# Substitutions in a nanobody against a metallopeptidase family protein

Target, a Bacteroidota/Chlorobiota group metallopeptidase family protein (possibly one domain of it): MAQQRGHIELTRDAFEEIAQDAYDALPDDFHDTIDNVYIVVEDYPSEETQKKMRVSREGLLGLYEGVPLTQRGTWYGSTPVLPDRITLYQKNIEAVCRDEDELELRIMEVLFHELGHYFGMDEKQVRAAMKKFM

Starting binder, a 116-residue nanobody (VHH): QVQLQESGGGLVQAGGSLRLSCVASGRTSGLYRDVWFRQAPGKERKFVAAIEDDETEYAESVKGRFTISRDNAKNTVHLQMNSLKPEDTAVYYCHSDDRDRMVVYWGKGTQVTVSS

Folding the sequences together gives this model.
Amino acid sequence: MAQQRGHIELTRDAFEEIAQDAYDALPDDFHDTIDNVYIVVEDYPSEETQKKMRVSREGLLGLYEGVPLTQRGTWYGSTPVLPDRITLYQKNIEAVCRDEDELELRIMEVLFHELGHYFGMDEKQVRAAMKKFM
Amino acid sequence: QVQLQESGGGLVQAGGSLRLSCVASGRTSGLYRDVWFRQAPGKERKFVAAIEDDETEYAESVKGRFTISRDNAKNTVHLQMNSLKPEDTAVYYCHSDDRDRMVVYWGKGTQVTVSS
């Protein structure tokens, strides 16, 4: 019997290429407004991140780390700006996707959601914005 | 914090039935895709069935024999497994994808063993 896979598994390089495509497909408003954000890919969240976020190793698909736009007061522009970072957890995302099309769509959803946090949106606001775009 | 707890696994003879349940404690209202996966020893985890917005999906190997359902009032997902075969033997995992928050939850699994 041939081996059967229940989900897609890619090399890091292939995953990162799809992630870049997903990022590029987001609305221009995100790209025009966002400054100094990095996309990083890891297999799984660290144990420290798991504790901080109160999630299992397998439970986190993405994480935004930085100062949300709504929390940037007058002092923010007068000190060095730390890079904002969005981490995608490759193995966790792949575990819920069956092919590359589903993977790209899921990565777009994760990025959209994490960028919503950059804009200070609550969960309802993120969902409404995502539904309008996607 | 959402936690998934499976129950209803066990030993059953071929041709028999089992009903699995997955209770999602701490789950708020929202858009969820709930999924059963299974993993036989030494094999990759495989999709079994999913439910999202009352739409269901089944792996070809279980169509007509398994039925997934959801009771939103009790935050419970069920998998009714009929006409069980030895090849259905696996650990069955409950999985919940919070489509709004981009967080997923996995249960710890429940063993199903189907003897000839």
């Amino acid at each position: 019997m041939a081996q059967q896979r229940g989900h897609i598994e890619l090399t890091r390089d292939a995953f990162e290429e799809i992630a870049q495509d997903a990022y590029d497909a987001l609305p221009d408003d995100f790209h025009d407004t966002i400054d100094n954000v990095y996309i990083v890919v890891e297999d799984y969240p660290s144990e420290e991140t798991q504790k901080k976020m109160r999630v299992s190793r397998e439970g986190l698909l993405g994480l935004y780390e930085g100062v949300p736009l709504t929390q940037r007061g007058t002092w923010y522009g007068s000190t060095p700006v730390l890079p904002d970072r969005i981490t995608l957890y490759q193995k966790n995302i792949e575990a819920v996707c069956r092919d590359e099309d589903e993977l790209e769509l899921r990565i777009m959803e994760v990025l959209f959601h994490e960028l919503g946090h950059y804009f200070g949106m609550d969960e309802k606001q993120v969902r409404a914005a995502m539904k309008k775009f996607m | 914090q959402v936690q998934l707890q499976e129950s209803g696994g066990g030993l059953v003879q071929a041709g028999g039935s089992l009903r699995l349940s997955c209770v999602a404690s701490g789950r708020t209202s929202g858009l969820y895709r709930d999924v059963w996966f299974r993993q036989a020893p030494g094999k990759e985890r495989k999709f079994v069935a999913a439910i999202e917005d009352d739409e269901t999906e089944y792996a070809e190997s279980v169509k007509g024999r398994f039925t997934i359902s959801r009771d939103n009032a009790k935050n419970t997902v069920h998998l009714q497994m009929n006409s069980l075969k030895p090849e259905d033997t696996a650990v069955y995992y409950c999985h919940s994808d919070d489509r709004d928050r981009m967080v997923v939850y996995w249960g710890k699994g429940t063993q199903v063993t189907v003897s000839s």

The site combined target helices, carrying Arg106, Glu109, His113, Glu123 and Arg127, with loops carrying Gly59, Leu61 and Arg98. The starting nanobody met it mainly through CDR3, with further contacts from CDR1, CDR2 and the framework. Numbering ran sequentially along each chain, not by an antibody scheme.

Every structure and effect reported here came from computation rather than measurement. Each variant was made from, and compared with, the best design so far, called the parent. All substitutions were in the binder.

## 1. p.Arg99Glu

With p.Arg99Glu in CDR3, the complex was predicted to form less readily. Arg99 had made a salt bridge with target Glu109 while lying near the like-charged target Arg106. The variant could not be placed reliably, so its contacts were unknown. Reversing the charge may have turned attraction to Glu109 into repulsion. The starting design remained the parent.

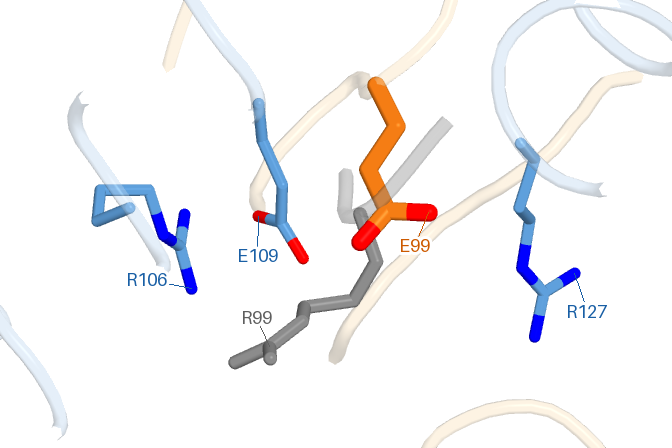
Close-up of p.Arg99Glu, with the old side chain gray, the new one orange, and target Arg106, Glu109 and Arg127 blue. In every panel, a dashed line is a polar contact in that particular model; only those that persist from model to model count as bonds in the text.

## 2. p.Asp97Glu

The model suggested that p.Asp97Glu in CDR3 left affinity higher than before. Both acids formed a salt bridge with target Arg106, and the extra methylene of glutamate may have let it reach that partner more comfortably. Binder Arg99 also came near target Arg127, a like-charge pairing that did not prevent the gain. The variant became the parent.

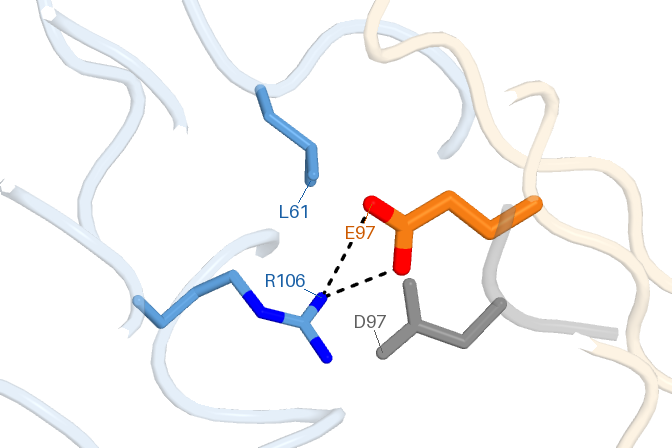
Close-up of p.Asp97Glu with target Leu61 and Arg106.

## 3. p.Glu52Ala/p.Arg99Asn

Together, p.Glu52Ala/p.Arg99Asn pushed predicted binding downward. In CDR2, Glu52 had paired with target Arg127, whereas alanine made no lasting contact. In CDR3, Asn99 gave up the salt bridge to target Glu109, shed the like-charge approaches to target Arg106 and Arg127, and made a backbone hydrogen bond to target His113. The lost ion pairs plausibly outweighed that relief, though neither substitution was isolated. Both were discarded.

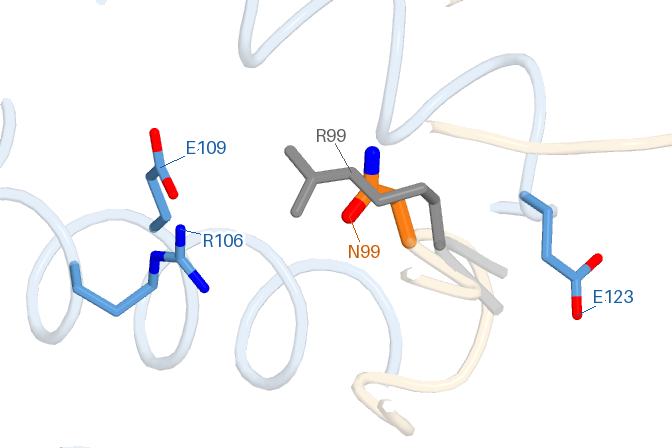
Close-up of p.Arg99Asn with target Arg106, Glu109 and Glu123.

## 4. p.Met102Ile

For p.Met102Ile in CDR3, the affinity prediction came back up. Methionine had rested against target Glu109, Val110 and His113. Isoleucine kept the latter two, added target Gly62 and Glu114, and formed a backbone-to-backbone hydrogen bond with target Leu61. Binder Arg101 gained packing against target Glu109 and His113, and framework Glu44 against target His7.

A stiffer, beta-branched side chain may have favored the extended backbone needed to pair with the target's main chain. The substitution was carried forward.

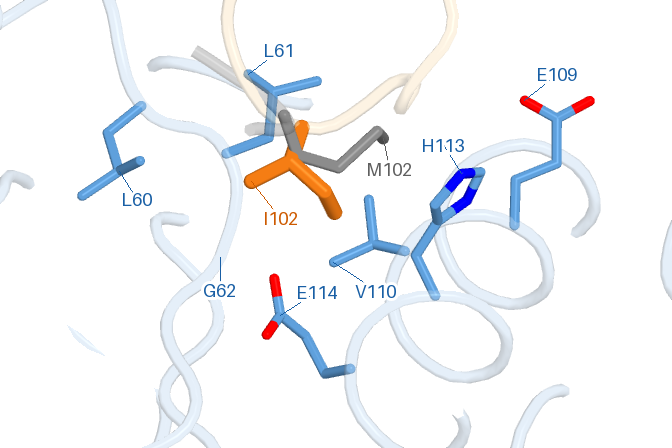
Close-up of p.Met102Ile with target Leu60, Leu61, Gly62, Glu109, Val110, His113 and Glu114.

## 5. p.Glu57Asp/p.Val104Lys

Once the binder carried p.Glu57Asp/p.Val104Lys, the complex was expected to form far less readily. In the parent, CDR2 Glu57 had bridged to target Arg98. CDR3 Val104 had lain against target Gly59 and Leu61, with a main-chain hydrogen bond to Gly59. No dependable pose emerged for the variant. A long, charged lysine seemed ill suited to that nonpolar contact, but this pair alone could not assign the loss. The parent was retained.

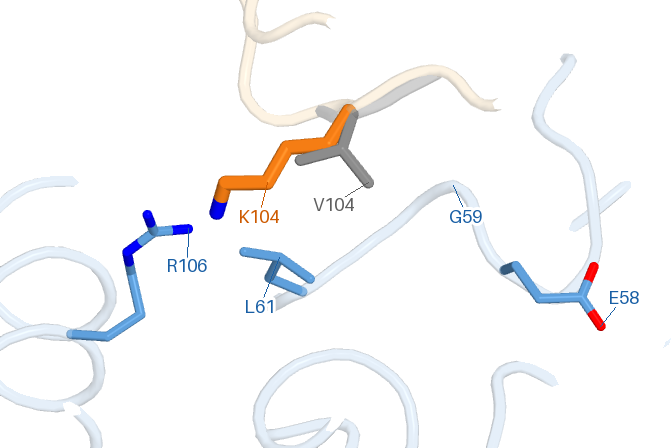
Close-up of p.Val104Lys, with the variant laid onto the parent's pose, showing target Glu58, Gly59, Leu61 and Arg106.

## 6. p.Arg101Lys

According to the model, p.Arg101Lys in CDR3 left affinity much lower than before. Lysine preserved the salt bridge and packing with target Glu109 but lost arginine's contacts with target His113 and Met130. Binder Asp100 also lost its backbone hydrogen bond to His113, and binder Ile102 came away from target Gly62. Charge alone was apparently insufficient; the broad, flat guanidinium group may have helped seat the loop. Arg101 stayed.

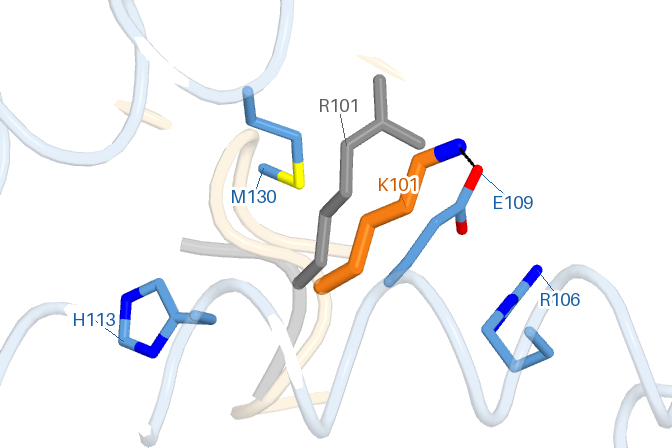
Close-up of p.Arg101Lys with target Arg106, Glu109, His113 and Met130.

## 7. p.Val104Ile

In the prediction, p.Val104Ile drove binding sharply downward. Isoleucine kept valine's backbone hydrogen bond to target Gly59 and its packing against target Gly59 and Leu61, so the local contacts did not explain the loss. Elsewhere, binder Glu44 left target His7 and binder Arg101 stopped packing against target Glu109. The added carbon may have nudged the whole binder out of position. Val104 was kept.

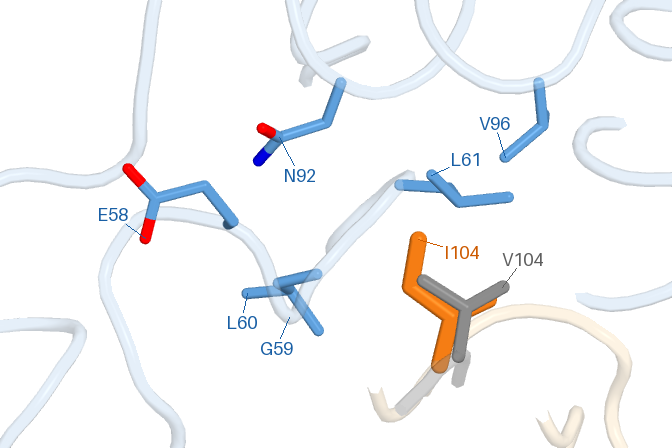
Close-up of p.Val104Ile with target Glu58, Gly59, Leu60, Leu61, Asn92 and Val96.

## 8. p.Asp100Leu

The computed affinity for p.Asp100Leu in CDR3 was flagged as far down. Asp100 had made a backbone hydrogen bond to target His113 while sitting near the like-charged target Glu123. Leucine removed that charge, yet the variant had no trustworthy pose. The small polar side chain may have mattered for shaping the loop, a role its target contacts would not reveal. The parent was unchanged.

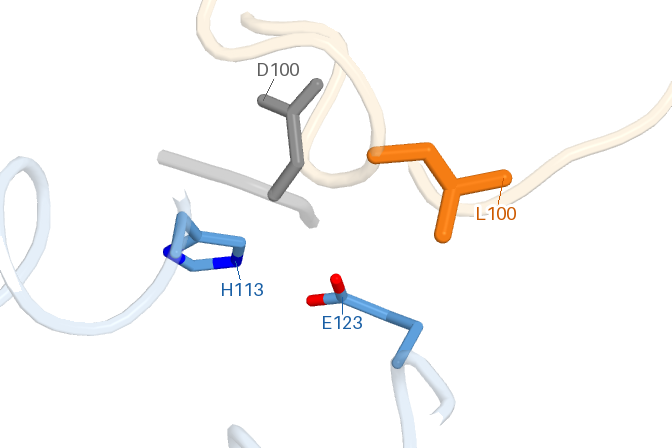
Close-up of p.Asp100Leu with target His113 and Glu123.

## 9. p.Glu57Gly/p.Ile102Leu

Given p.Glu57Gly/p.Ile102Leu, the binder was predicted to form its complex much less readily. Glycine gave up the salt bridge to target Arg98 and made no stable contact in its place. Leu102 retained the backbone bond to target Leu61 and packing with target Val110, His113 and Glu114, but lost target Gly62. Binder Arg101 lost both its packing and its salt bridge with target Glu109. Either substitution could have contributed, and neither was kept.

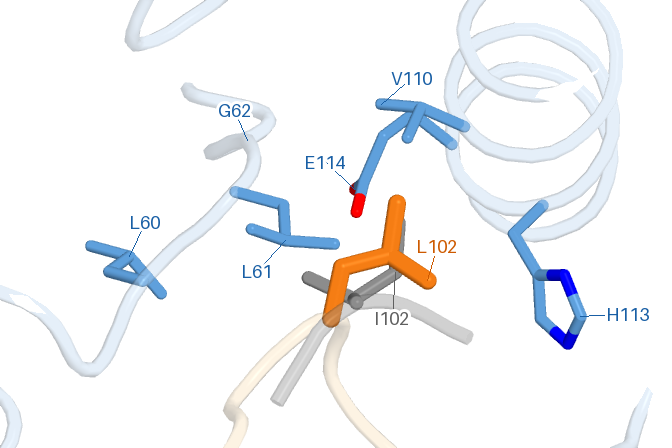
Close-up of p.Ile102Leu in the double variant, with target Leu60, Leu61, Gly62, Val110, His113 and Glu114.

## 10. p.Ile102Leu

The model indicated that p.Ile102Leu alone left affinity far lower than the parent's. Leucine still touched target Val110 and His113, but lost target Gly62, Glu114 and the backbone bond to target Leu61. Binder Arg101 again disengaged from target Glu109, and binder Glu44 left target His7.

This substitution was thus enough for a large loss without p.Glu57Gly. Because leucine and isoleucine are isomers, the position of the branch probably mattered more than size. Ile102 stayed.

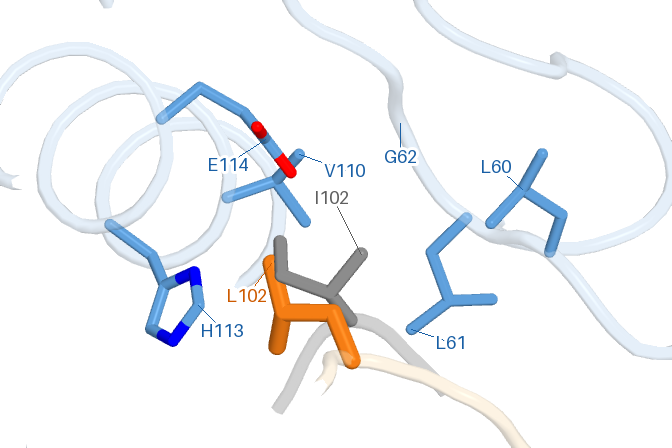
Close-up of p.Ile102Leu alone, with target Leu60, Leu61, Gly62, Val110, His113 and Glu114.

## 11. p.Asp100Tyr

In short, p.Asp100Tyr pushed modelled binding steeply downward. The parent's backbone hydrogen bond from this position to target His113 could not be checked, because the variant's placement was too uncertain. Tyrosine and leucine had now both fared badly here, which suggested that a larger, uncharged side chain did not suit this part of the loop. Asp100 was retained.

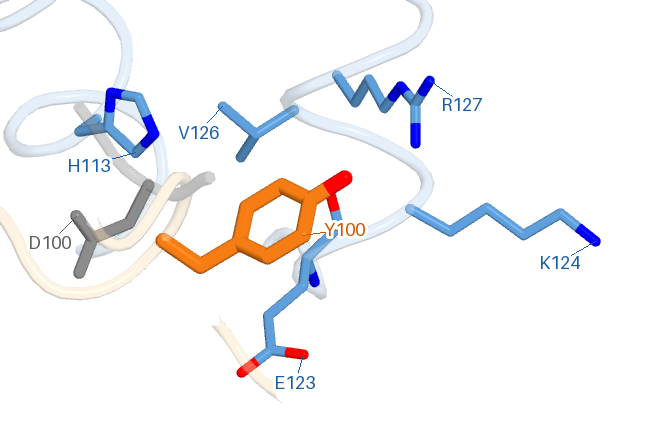
Close-up of p.Asp100Tyr with target His113, Glu123, Lys124, Val126 and Arg127.

## 12. p.Glu57Asp/p.Val103Arg

The affinity forecast for p.Glu57Asp/p.Val103Arg read up. Asp57 maintained the salt bridge to target Arg98. In CDR3, Val103 had only grazed target Gly59 and Leu60, and arginine extended this light contact to target Met53 and Val55. Binder Ile102 gained target Leu60 but lost target Val110, while binder Arg101 stopped packing against target Glu109.

These shifts did not clearly explain the gain, and neither substitution could take sole credit. Both were carried forward. That Asp57 was tolerated here pointed to Lys104 as the likelier problem in variant 5.

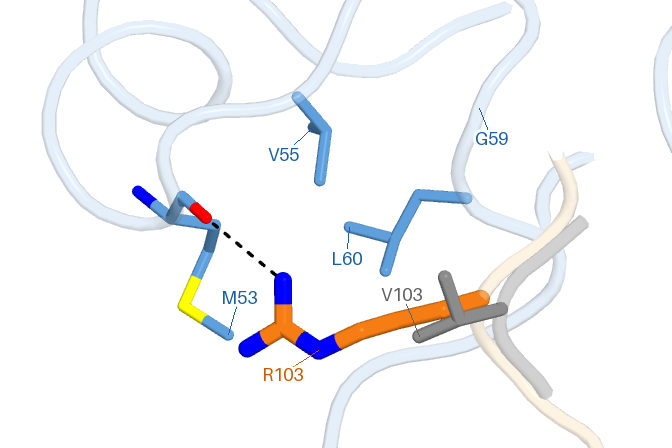
Close-up of p.Val103Arg with target Met53, Val55, Gly59 and Leu60.

## 13. p.Arg99Tyr

With p.Arg99Tyr, the complex was computed to form less readily. In this parent, Arg99 made a backbone hydrogen bond to target His113 and lay near target Arg127, with no salt bridge to target Glu109. Tyrosine removed the like-charge pairing and leaned on target Glu123, but the hydrogen bond disappeared. The ring may have displaced the backbone for little in return. The variant was dropped.

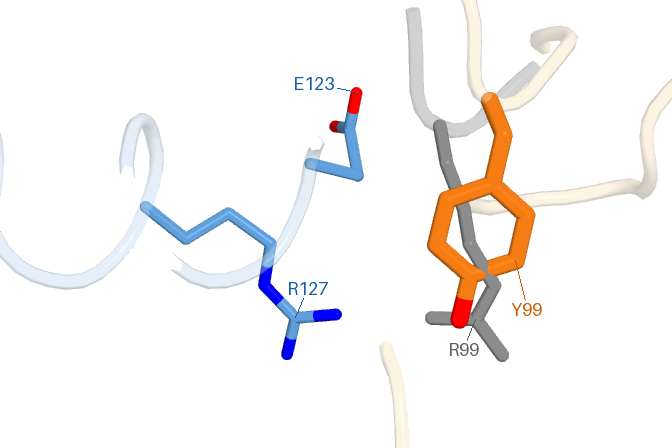
Close-up of p.Arg99Tyr with target Glu123 and Arg127.

## 14. p.Arg99Asn/p.Val104Phe

The model suggested that p.Arg99Asn/p.Val104Phe left affinity far below the parent's. Asn99 lost the backbone bond to target His113 and only brushed that residue and target Glu123. Phe104 kept the backbone bond to target Gly59 and contact with target Leu61, but traded packing on Gly59 for target Val96 and Arg106.

Binder Trp106 also reached target Val96, while binder Glu44, Phe47 and Ile102 lost target His7, Arg98 and Leu60, respectively. The ring may have shifted the binder, although Asn99 could have shared responsibility. Neither substitution was adopted.

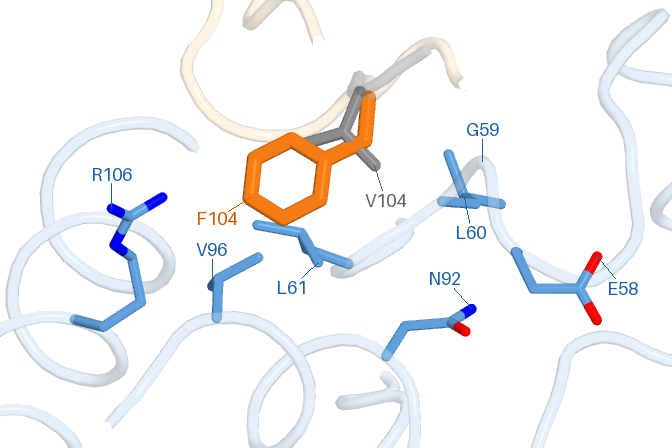
Close-up of p.Val104Phe with target Glu58, Gly59, Leu60, Leu61, Asn92, Val96 and Arg106.

## 15. p.Arg99Glu

On this parent, p.Arg99Glu pushed predicted binding upward. Glutamate preserved the backbone hydrogen bond to target His113 and replaced the like-charge approach to target Arg127 with a salt bridge. Framework Gln1 lost its packing against target Arg54.

The same substitution had been unfavorable in variant 1, when Arg99 was paired with target Glu109. The intervening changes had apparently moved this position into surroundings where an acid was useful. The variant became the parent.

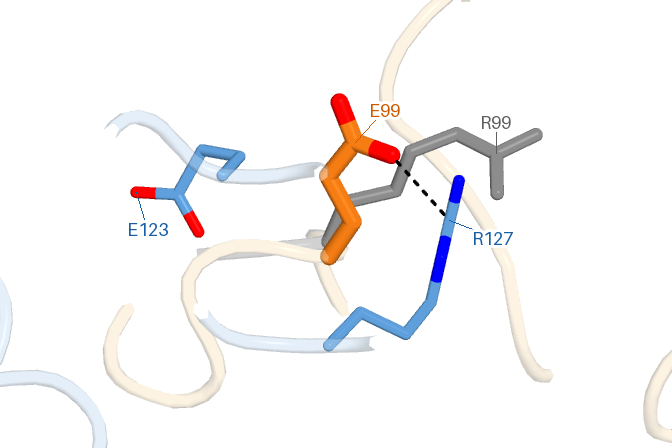
Close-up of p.Arg99Glu with target Glu123 and Arg127.

## 16. p.Asp57Leu/p.Ile102Val

For p.Asp57Leu/p.Ile102Val, the predicted affinity registered as down. Leu57 could not form a salt bridge and only skimmed target Arg98. Val102, beta-branched like isoleucine, kept the backbone bond to target Leu61 and packing with target Leu60, Gly62 and Glu114. The missing ion pair was the more visible explanation, but a cost from the smaller valine could not be excluded. The parent was retained.

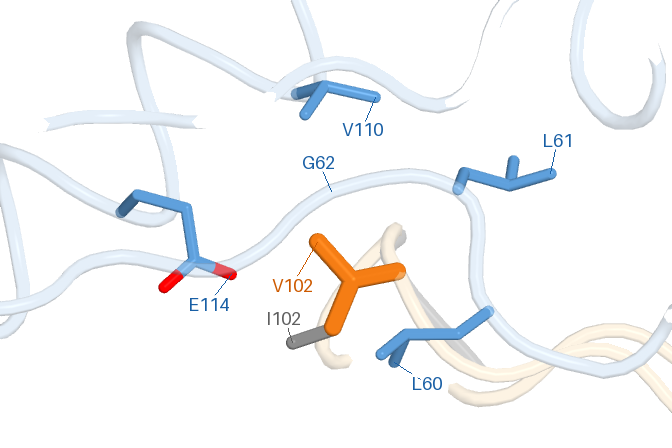
Close-up of p.Ile102Val with target Leu60, Leu61, Gly62, Val110 and Glu114.

## The best design

Variant 15 was the best overall, carrying p.Glu57Asp/p.Asp97Glu/p.Arg99Glu/p.Met102Ile/p.Val103Arg. It was predicted to bind far better than the starting nanobody, with a confidently modelled interface.

Final sequence: QVQLQESGGGLVQAGGSLRLSCVASGRTSGLYRDVWFRQAPGKERKFVAAIEDDETDYAESVKGRFTISRDNAKNTVHLQMNSLKPEDTAVYYCHSEDEDRIRVYWGKGTQVTVSS

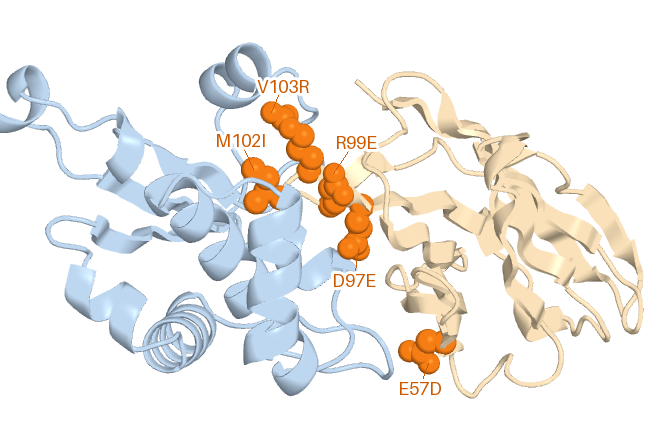
The whole final complex, with the target pale blue, the binder pale orange and side chains differing from the start as orange spheres.

## What the target wanted from a binder

The predictions favored a CDR3 that paired its backbone with the target's, through binder Ile102 to target Leu61 and binder Val104 to target Gly59. Position 102 did best with beta-branched isoleucine, and position 104 with compact valine. Binder Arg101 lay against target His113, where lysine was a poor substitute.

Around this core, they favored acids facing the target's arginines: Asp57 for Arg98, Glu97 for Arg106 and Glu99 for Arg127. Glutamate at 99 helped only in the later background, once the pairing with target Glu109 had gone. Arg103 was compatible with the best design, but its own contribution remained unresolved.

The predictions argued against leucine at binder position 102, larger side chains at 104, tyrosine at 99, and leucine or tyrosine in place of Asp100. Removing the acid at 57 also looked unwise, although it was only tested alongside other changes. Within the CDR3 core, they favored an exact shape, since even substitutions that preserved charge or hydrophobicity could be very costly.